# Reading a nanobody's interface with SPT4, mutant by mutant

The target is transcription elongation factor SPT4 from Basidiomycota.

Target sequence: MSSANTAAKLRACLRCNFAQTAREFHTKGCPNCQEILDMQGSQERVADFTTSNFDGLICMLQPEQSWVAKWQRIEKRIPGLYAVKVVGRLPEGYE

Starting nanobody, numbered sequentially along the chain: QLQLVESGGGLVQPGGSLRLSCEASGFTFSNNYMAWYRQAPGKQRELVAFIESESLGLYADSVKGRFTISRDNAKNTVYLQMNSLRPEDTAIYYCAKITGRGSGGPDAYWGKGTPVTVSS

A model of the two together, with the target as the first chain:
């Protein structure tokens, strides 16, 4: 029932699960994936590479020290909110 | 060219408050992620607060409920409001510009730091 994406209108990056609003993806891009996904300044790419269909949020302030982050190979990600489970598929060629 | 200048540190009694400021120049401030880190003597530098958006700050468990990060994009400034200070908050506090690039993890550009001492 509860959905953090509904209350804050969050979207999750389909590649790295970073969660923020569409406006913030448009302004700052995905902090982990900008070099690959190039969302900054593009409403179309924000729509294509993010989703509101996710479940769960986790705060990862020190990803490089997290066992979960190491196991999921995200220990080199920027601190922030991340979706735990993301439903959707990244377009081919962008993983 | 790129500069982060922290201010507002000092000596304060336990239970007191301080407001740290960090003025940024040399980059487009509103397009970048900002954070506060701290380093106590003999310890590793640790993340204190990360501002993900103007309305969303994230905090280390040790400071949740006591510290508030905020930013003013018009003034190119990020703030850390520190309330209910404890002796264990004693550290040099660093403003940081965070980018998530490279295989070596997030890159950070650091200011010179502003010392905070919480002592009777």
């Amino acid at each position: 029932m509860s959905s953090a994406n509904t209350a804050a209108k969050l979207r999750a990056c389909l590649r790295c699960n970073f969660a923020q609003t569409a406006r913030e993806f448009h302004t700052k891009g995905c902090p982990n994936c900008q070099e690959i996904l190039d969302m900054q300044g593009s409403q179309e790419r924000v729509a294509d590479f993010t989703t509101s269909n996710f479940d769960g949020l986790i705060c990862m302030l020190q990803p490089e020290q997290s066992w979960v982050a190491k196991w999921q190979r995200i220990e080199k990600r920027i601190p922030g909110l991340y979706a735990v489970k993301v439903v959707g598929r990244l377009p081919e060629g962008y993983e | 060219q790129l500069q982060l200048v922290e201010s507002g540190g000092g000596l304060v009694q336990p239970g007191g408050s301080l407001r740290l400021s960090c003025e940024a120049s040399g980059f487009t401030f509103s397009n970048n992620y900002m954070a506060w880190y701290r380093q106590a003597p003999g310890k590793q530098r640790e993340l204190v607060a990360f501002i993900e958006s103007e309305s969303l700050g994230l905090y280390a468990d040790s400071v949740k409920g006591r510290f508030t990060i905020s930013r003013d994009n018009a003034k190119n400034t990020v703030y850390l409001q520190m309330n209910s200070l404890r002796p264990e908050d004693t550290a040099i506090y660093y403003c940081a510009k965070i980018t998530g690039r490279g295989s070596g993890g997030p890159d950070a550009y650091w200011g010179k730091g502003t010392p905070v001492t919480v002592s009777s």

All structures here are computer models, and every effect on binding is predicted from them rather than measured.

## 1. L56W/G105L

Is L56W/G105L in the binder expected to be affinity-enhancing or affinity-reducing?

Result: Expected to be enhancing. In CDR2, L56 rests on target L81, and the larger tryptophan also reaches target L10 and T21. In CDR3, G105 grazes target K76, whereas leucine finds no steady partner. The broader packing may help, but the pose shifts and hydrogen bonds rearrange, so neither substitution can take sole credit. This mutant becomes the baseline, the design that later mutants build on and are compared with.

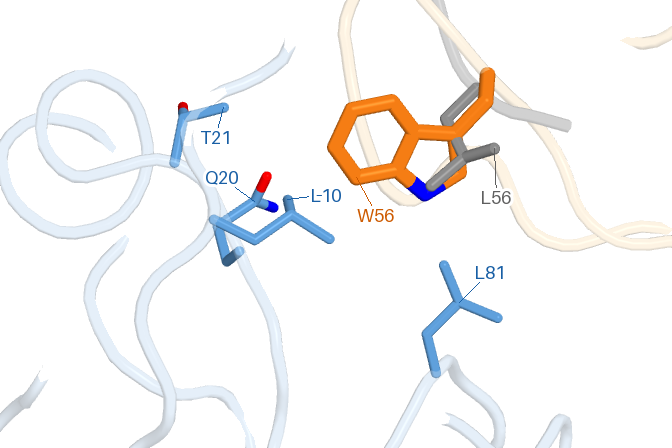
L56W beside target L10, Q20, T21 and L81, with the old side chain gray, the new one orange and target residues blue. Dashes in these pictures mark polar contacts in a single prediction; some don't hold up in repeat predictions, and the text doesn't count them.

## 2. N31E/Y33T/Y59F/R101S

Does N31E/Y33T/Y59F/R101S make the nanobody a weaker binder of SPT4?

Result: Yes, it is predicted to be far weaker. In the baseline, CDR1's Y33 lies against target F18, K28 and P31, and CDR3's R101 against target N32, K76 and R77. Binder N31 bonds to target Q40 through its backbone, and binder Y59 skims target L61. The mutant cannot be placed reliably, so lost packing is only a plausible cause. The baseline stays.

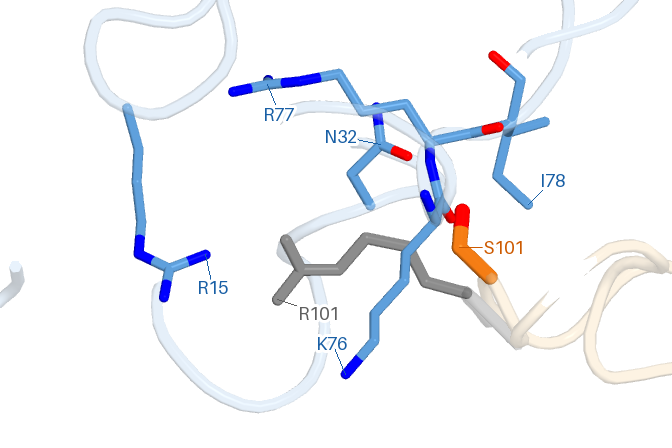
R101S, overlaid on the baseline pose, with target R15, N32, K76, R77 and I78.

## 3. N31W/Y33S

What is the verdict on N31W/Y33S: tighter, looser or the same binding?

Result: Much looser, as modelled. No dependable pose emerges. Serine is probably too short to replace the ring of binder Y33 or its hydrogen bonds to target Q20 and the G29 backbone, although the bulky tryptophan at binder position 31 could also interfere. Neither substitution is kept.

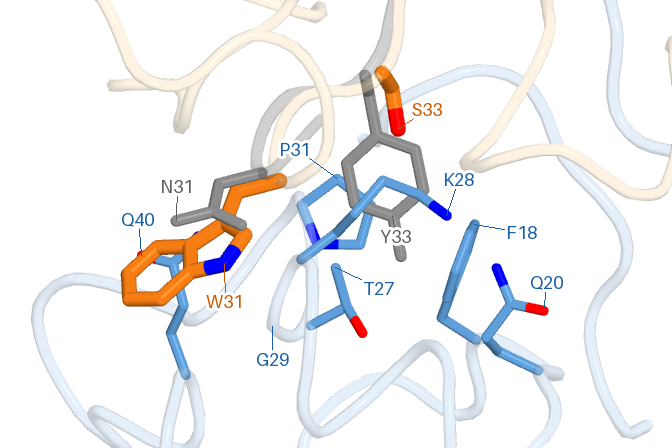
N31W/Y33S, overlaid on the baseline pose, near target F18, Q20, K28, P31 and Q40.

## 4. N31L/E52Q/W56T/L105G

Should N31L/E52Q/W56T/L105G enhance or reduce affinity?

Result: It is expected to enhance it. In CDR2, Q52 keeps glutamate's contact with target F18 and its hydrogen bond to the L81 backbone, and adds one to the target's A19 backbone. An amide both donates and accepts hydrogen bonds, which may suit these strands.

Binder T56 packs against target L81 alone, L31 makes only light contact, and the restored G105 again grazes target K76. As the pose shifts, binder P106 settles against target R77 and I78. The contributions cannot be separated, and all four substitutions enter the new baseline.

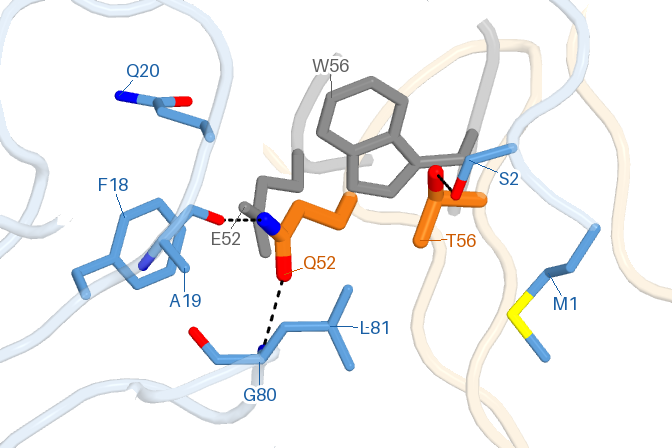
E52Q/W56T with target residues including F18, A19, Q20, G80 and L81.

## 5. P106A

Does P106A weaken binding?

Result: Yes, greatly, according to the prediction. This CDR3 proline nestles against K76, R77 and I78 in a target loop. Alanine instead contacts target I74, forming a backbone hydrogen bond with it, and the pose shifts. Proline's ring probably provides both a fitting surface and a restrained backbone. The baseline keeps P106.

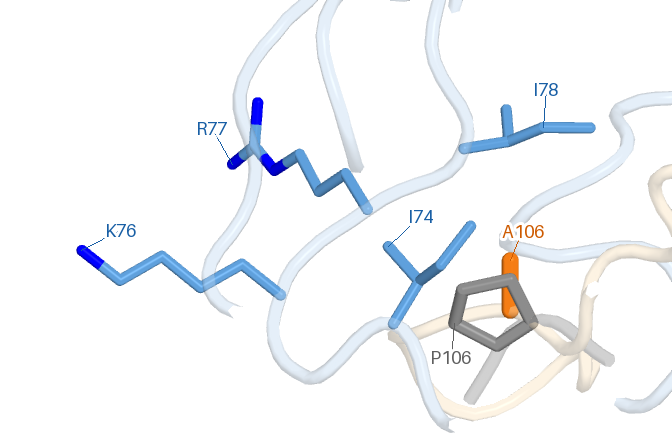
P106A with target I74, K76, R77 and I78.

## 6. G102A

Is binding with G102A tighter, looser or the same?

Result: Predicted to be tighter. In CDR3, G102 only brushes target N32. Alanine packs against E35 and I36 in a target helix, while its backbone hydrogen-bonds to target E35 and the N32 backbone. The methyl group seems to fill a small space and may steady the loop for these bonds. G102A joins the baseline.

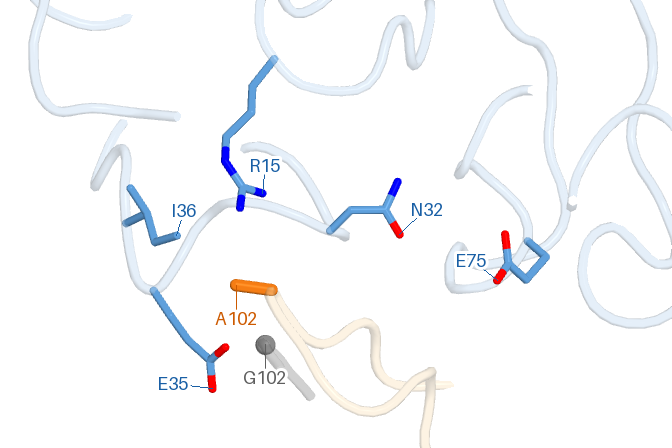
G102A with target R15, N32, E35, I36 and E75.

## 7. Q52L/S53D/L58R/G105P

Is Q52L/S53D/L58R/G105P likely to raise or lower affinity?

Result: Expected to lower it sharply. Without a reliable pose, the clues come from the baseline. Leucine cannot make the side-chain hydrogen bonds of binder Q52, and S53D puts an acid near target E24. L58R brings charge to a largely nonpolar patch of target C59, L61, G80 and L81, while G105P restricts CDR3. Any of these could contribute, and none is kept.

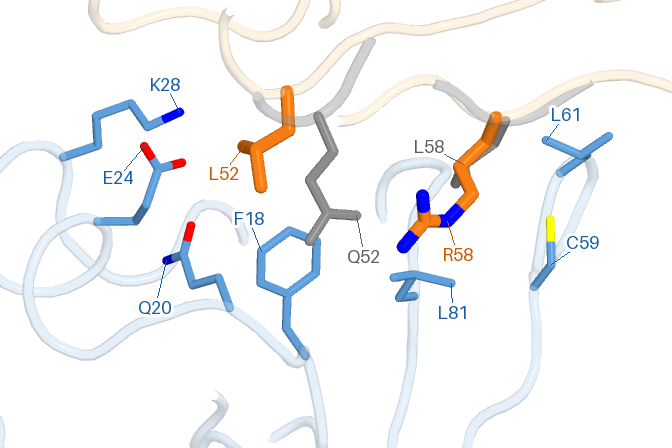
Q52L/L58R, overlaid on the baseline pose, near target F18, Q20, C59, L61 and L81.

## 8. L58W

Does L58W make this a weaker binder?

Result: Yes, far weaker in the model. CDR2's L58 covers target C59, L61, G80 and L81. Tryptophan retains C59 and L81, but the nanobody adopts a different pose. The ring is probably too large for this patch, so hydrophobicity alone seems insufficient. L58 stays.

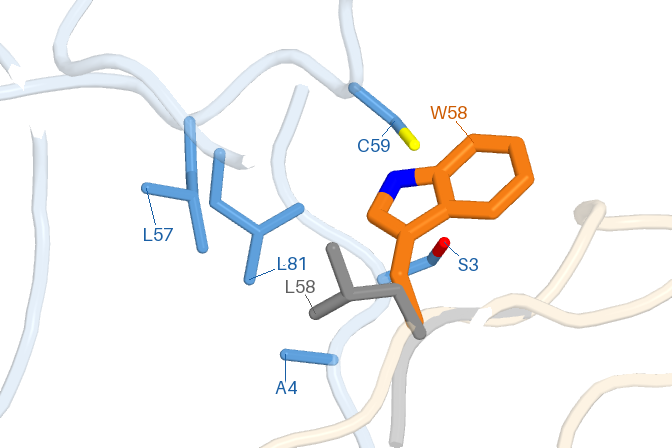
L58W, with the baseline binder overlaid on the new pose, near target S3, A4, L57, C59 and L81.

## 9. Y33D

How does Y33D leave binding: tighter, looser or the same?

Result: Predicted to be far looser. Binder Y33 lies among target F18, K28, P31 and I78 and hydrogen-bonds to Q20. With aspartate, no convincing pose is found. This lone substitution supports what the mutants containing Y33T and Y33S suggest: a short polar side chain cannot stand in for the ring. The baseline is unchanged.

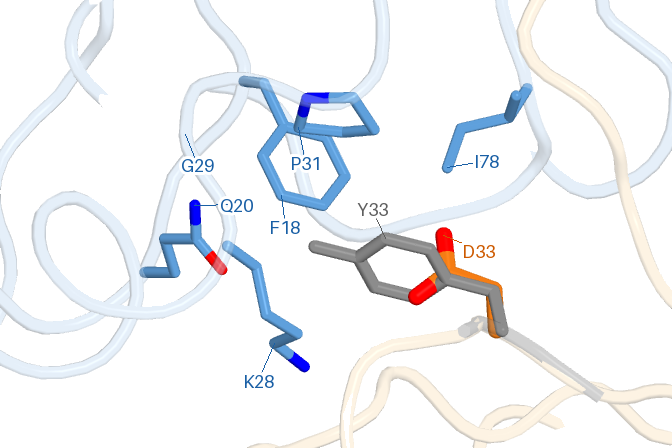
Y33D, overlaid on the baseline pose, with target F18, Q20, K28, G29, P31 and I78.

## 10. S53K/G105W

Is S53K/G105W expected to enhance or reduce affinity?

Result: Expected to reduce it greatly. Both original residues hardly reach the target. Lysine now lies against target E24, and tryptophan against target E64, E75 and K76. Binder L58 loses target L61, but the contacts do not clearly explain so large a drop. Added contact is no guarantee of improvement, and the baseline stands.

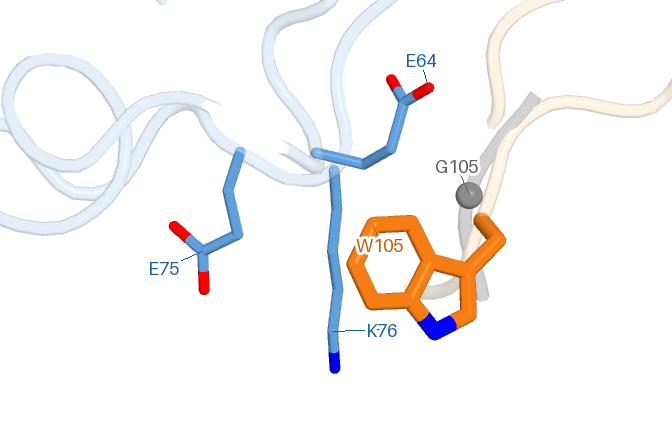
G105W with target E64, E75 and K76.

## 11. P106M

Is the nanobody a weaker binder with P106M?

Result: Yes, it is predicted to be weaker. Methionine holds on to target I78 but gives up K76 and R77. The penalty is smaller than alanine's, perhaps because some of proline's packing survives. Proline stays.

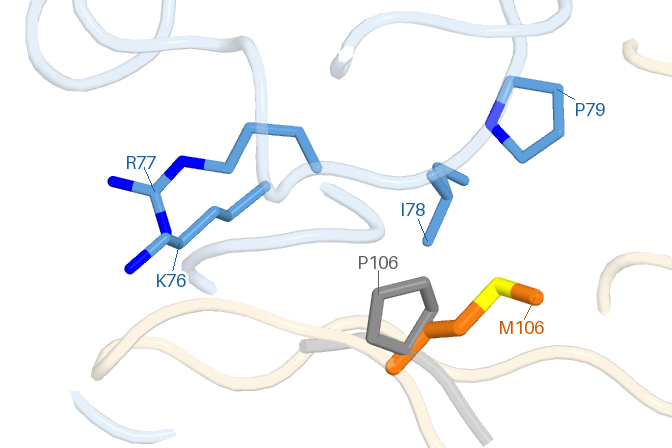
P106M with target K76, R77, I78 and P79.

## 12. S30Y/T56W/G105E/P106E

What is the verdict on S30Y/T56W/G105E/P106E: tighter, looser or the same?

Result: Much looser, by prediction. Binder Y30 gains target T27, while W56 reaches only target L81, as threonine does. Neither glutamate finds a steady partner, so proline's packing disappears, and binder A102 loses its backbone hydrogen bonds. These losses probably outweigh a new salt bridge between binder D107 and target K76. The mutant is set aside.

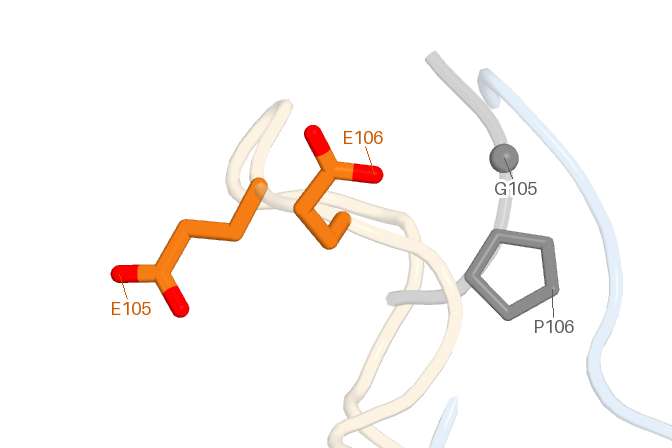
G105E/P106E, with the baseline binder overlaid on the new pose and no target residue near enough to draw.

## 13. S30D/Y59G/G105F/P106L

Does S30D/Y59G/G105F/P106L weaken binding?

Result: Yes, the computed binding is far weaker. Binder position 30 loses its faint contact with target K28, position 59 still skims target L61, and F105 picks up target R73. Like methionine, L106 keeps only target I78. Losing proline is a likely contributor, though Y59G might also loosen CDR2. The baseline holds.

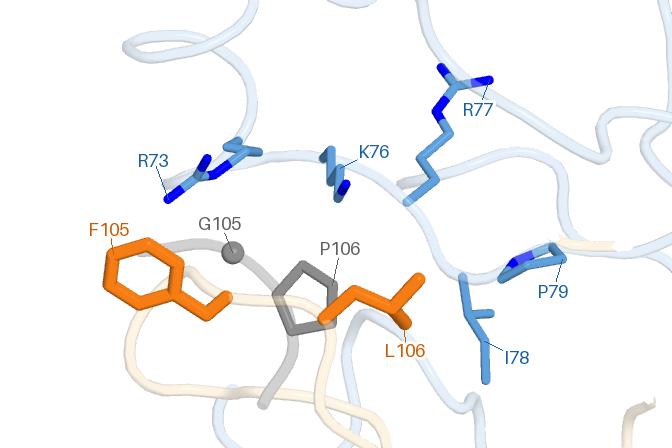
G105F/P106L with target R73, K76, R77, I78 and P79.

## 14. F50Y/S53T/T56I/Y59N

Should F50Y/S53T/T56I/Y59N, all in CDR2, raise or lower affinity?

Result: Expected to lower it substantially. Binder Y50 keeps phenylalanine's packing against target P79 and G80 and adds a hydrogen bond to the P79 backbone. T53 sits more firmly on target E24, I56 still meets target L81, and N59 still skims target L61. These contacts do not account for the loss. Nothing is carried forward.

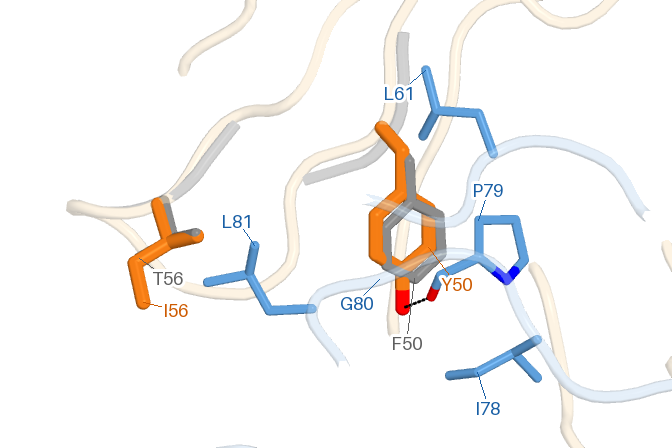
F50Y/T56I with target L61, I78, P79, G80 and L81.

## 15. L58N

Does L58N give tighter, looser or the same binding?

Result: Far looser, as predicted. Asparagine is close to leucine in size, yet the mutant has no trustworthy pose. A polar amide is probably a poor cover for target C59, L61, G80 and L81. Together with L58W, this suggests that both shape and nonpolar character matter. The baseline retains leucine.

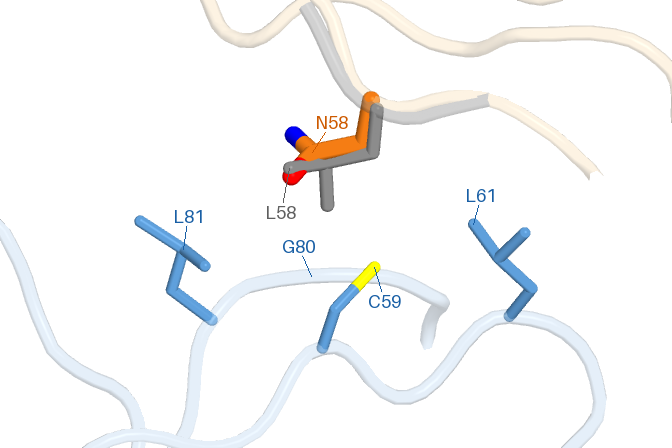
L58N, overlaid on the baseline pose, with target C59, L61, G80 and L81.

## 16. L31R/S53T/R101V/G104K

Is L31R/S53T/R101V/G104K affinity-enhancing or affinity-reducing?

Result: Expected to be strongly reducing. In the baseline, binder L31 rests on target T27, while S53, R101 and G104 make only glancing contacts. G104K could place a positive charge beside target K76, but the mutant's placement is too uncertain to identify a cause. The baseline stays.

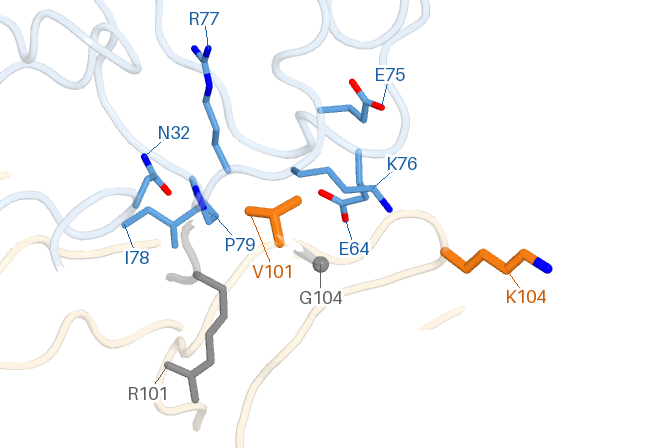
R101V/G104K, overlaid on the baseline pose, near target N32, E64, E75, K76 and R77.

## 17. F50W/A102S

Does F50W/A102S make a weaker binder?

Result: Yes, weaker in the prediction. Binder W50 adds contact with target I78 and a hydrogen bond to the P79 backbone. S102 keeps alanine's backbone bonds and adds side-chain bonds to target N32 and E35, but loses the packing against E35. The new bonds may not repay the cost of taking polar groups out of water, though neither substitution is tested alone. Both are dropped.

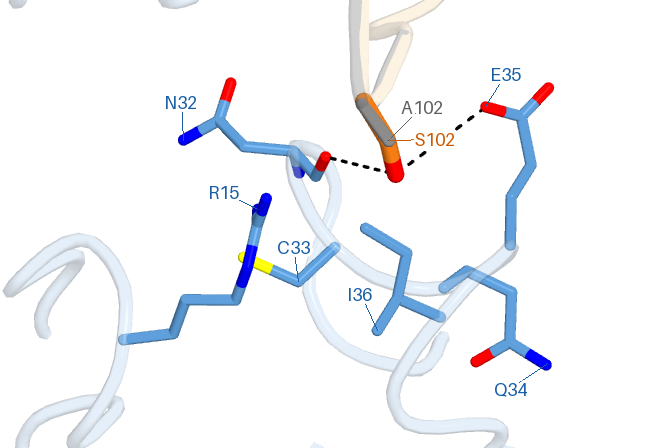
A102S with target R15, N32, C33, Q34, E35 and I36.

## 18. L31R/Y33R/F50Y/A102D

Is binding with L31R/Y33R/F50Y/A102D tighter, looser or the same?

Result: Predicted to be much looser. No pose can be trusted. Y33R removes the ring that lies against target F18 and P31, both arginines could repel target K28, and A102D brings an acid toward target E35. These are plausible causes, and the share of F50Y is unknown. The baseline is unchanged.

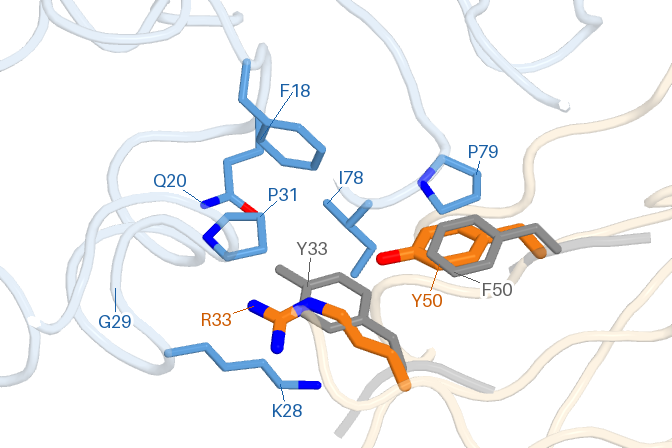
Y33R/F50Y with target F18, Q20, K28, G29, P31, I78 and P79.

## The resulting design and what SPT4 asks of a binder

The best design overall is mutant 6, which differs from the start by N31L/E52Q/L56T/G102A and is predicted to bind far better.

Final sequence: QLQLVESGGGLVQPGGSLRLSCEASGFTFSLNYMAWYRQAPGKQRELVAFIQSESTGLYADSVKGRFTISRDNAKNTVYLQMNSLRPEDTAIYYCAKITGRASGGPDAYWGKGTPVTVSS

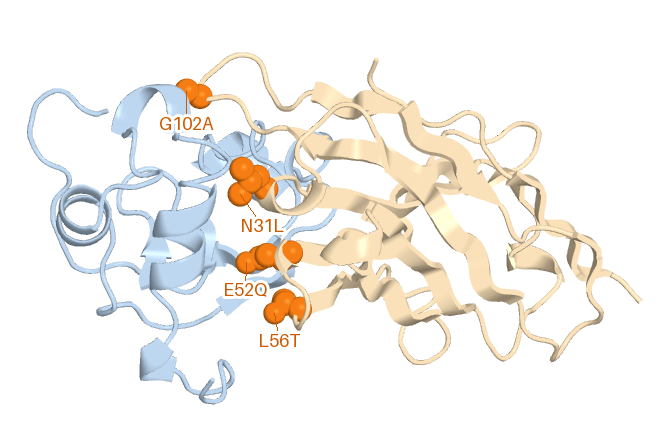
The whole final complex, with the target pale blue, the binder pale orange and side chains that differ from the start as orange spheres.

The predictions most clearly favor four binder residues, each tested by a lone substitution. Tyrosine at 33 lays a ring against target F18, K28, P31 and I78 and hydrogen-bonds to Q20. Leucine at 58 offers a medium-sized nonpolar side chain to target C59, L61, G80 and L81. Proline at 106 fits the target loop from K76 to I78. Alanine at 102 tucks a methyl against target E35 and I36 while its backbone forms hydrogen bonds.

Binder Q52, whose amide bonds to the target's strand backbone, is favored along with L31 and T56, but only as part of a group. Binder F50 covers target P79 and G80, and its replacements appear only in combinations that fare worse. Binder L47 and I98 add nonpolar contacts but remain untested.

The predictions argue against short polar or charged residues at binder position 33, bulky or polar ones at 58, and replacing P106. They also favor preserving this packing over adding bulk or hydrogen bonds around it, since several mutants gain contacts and are still predicted to bind more weakly.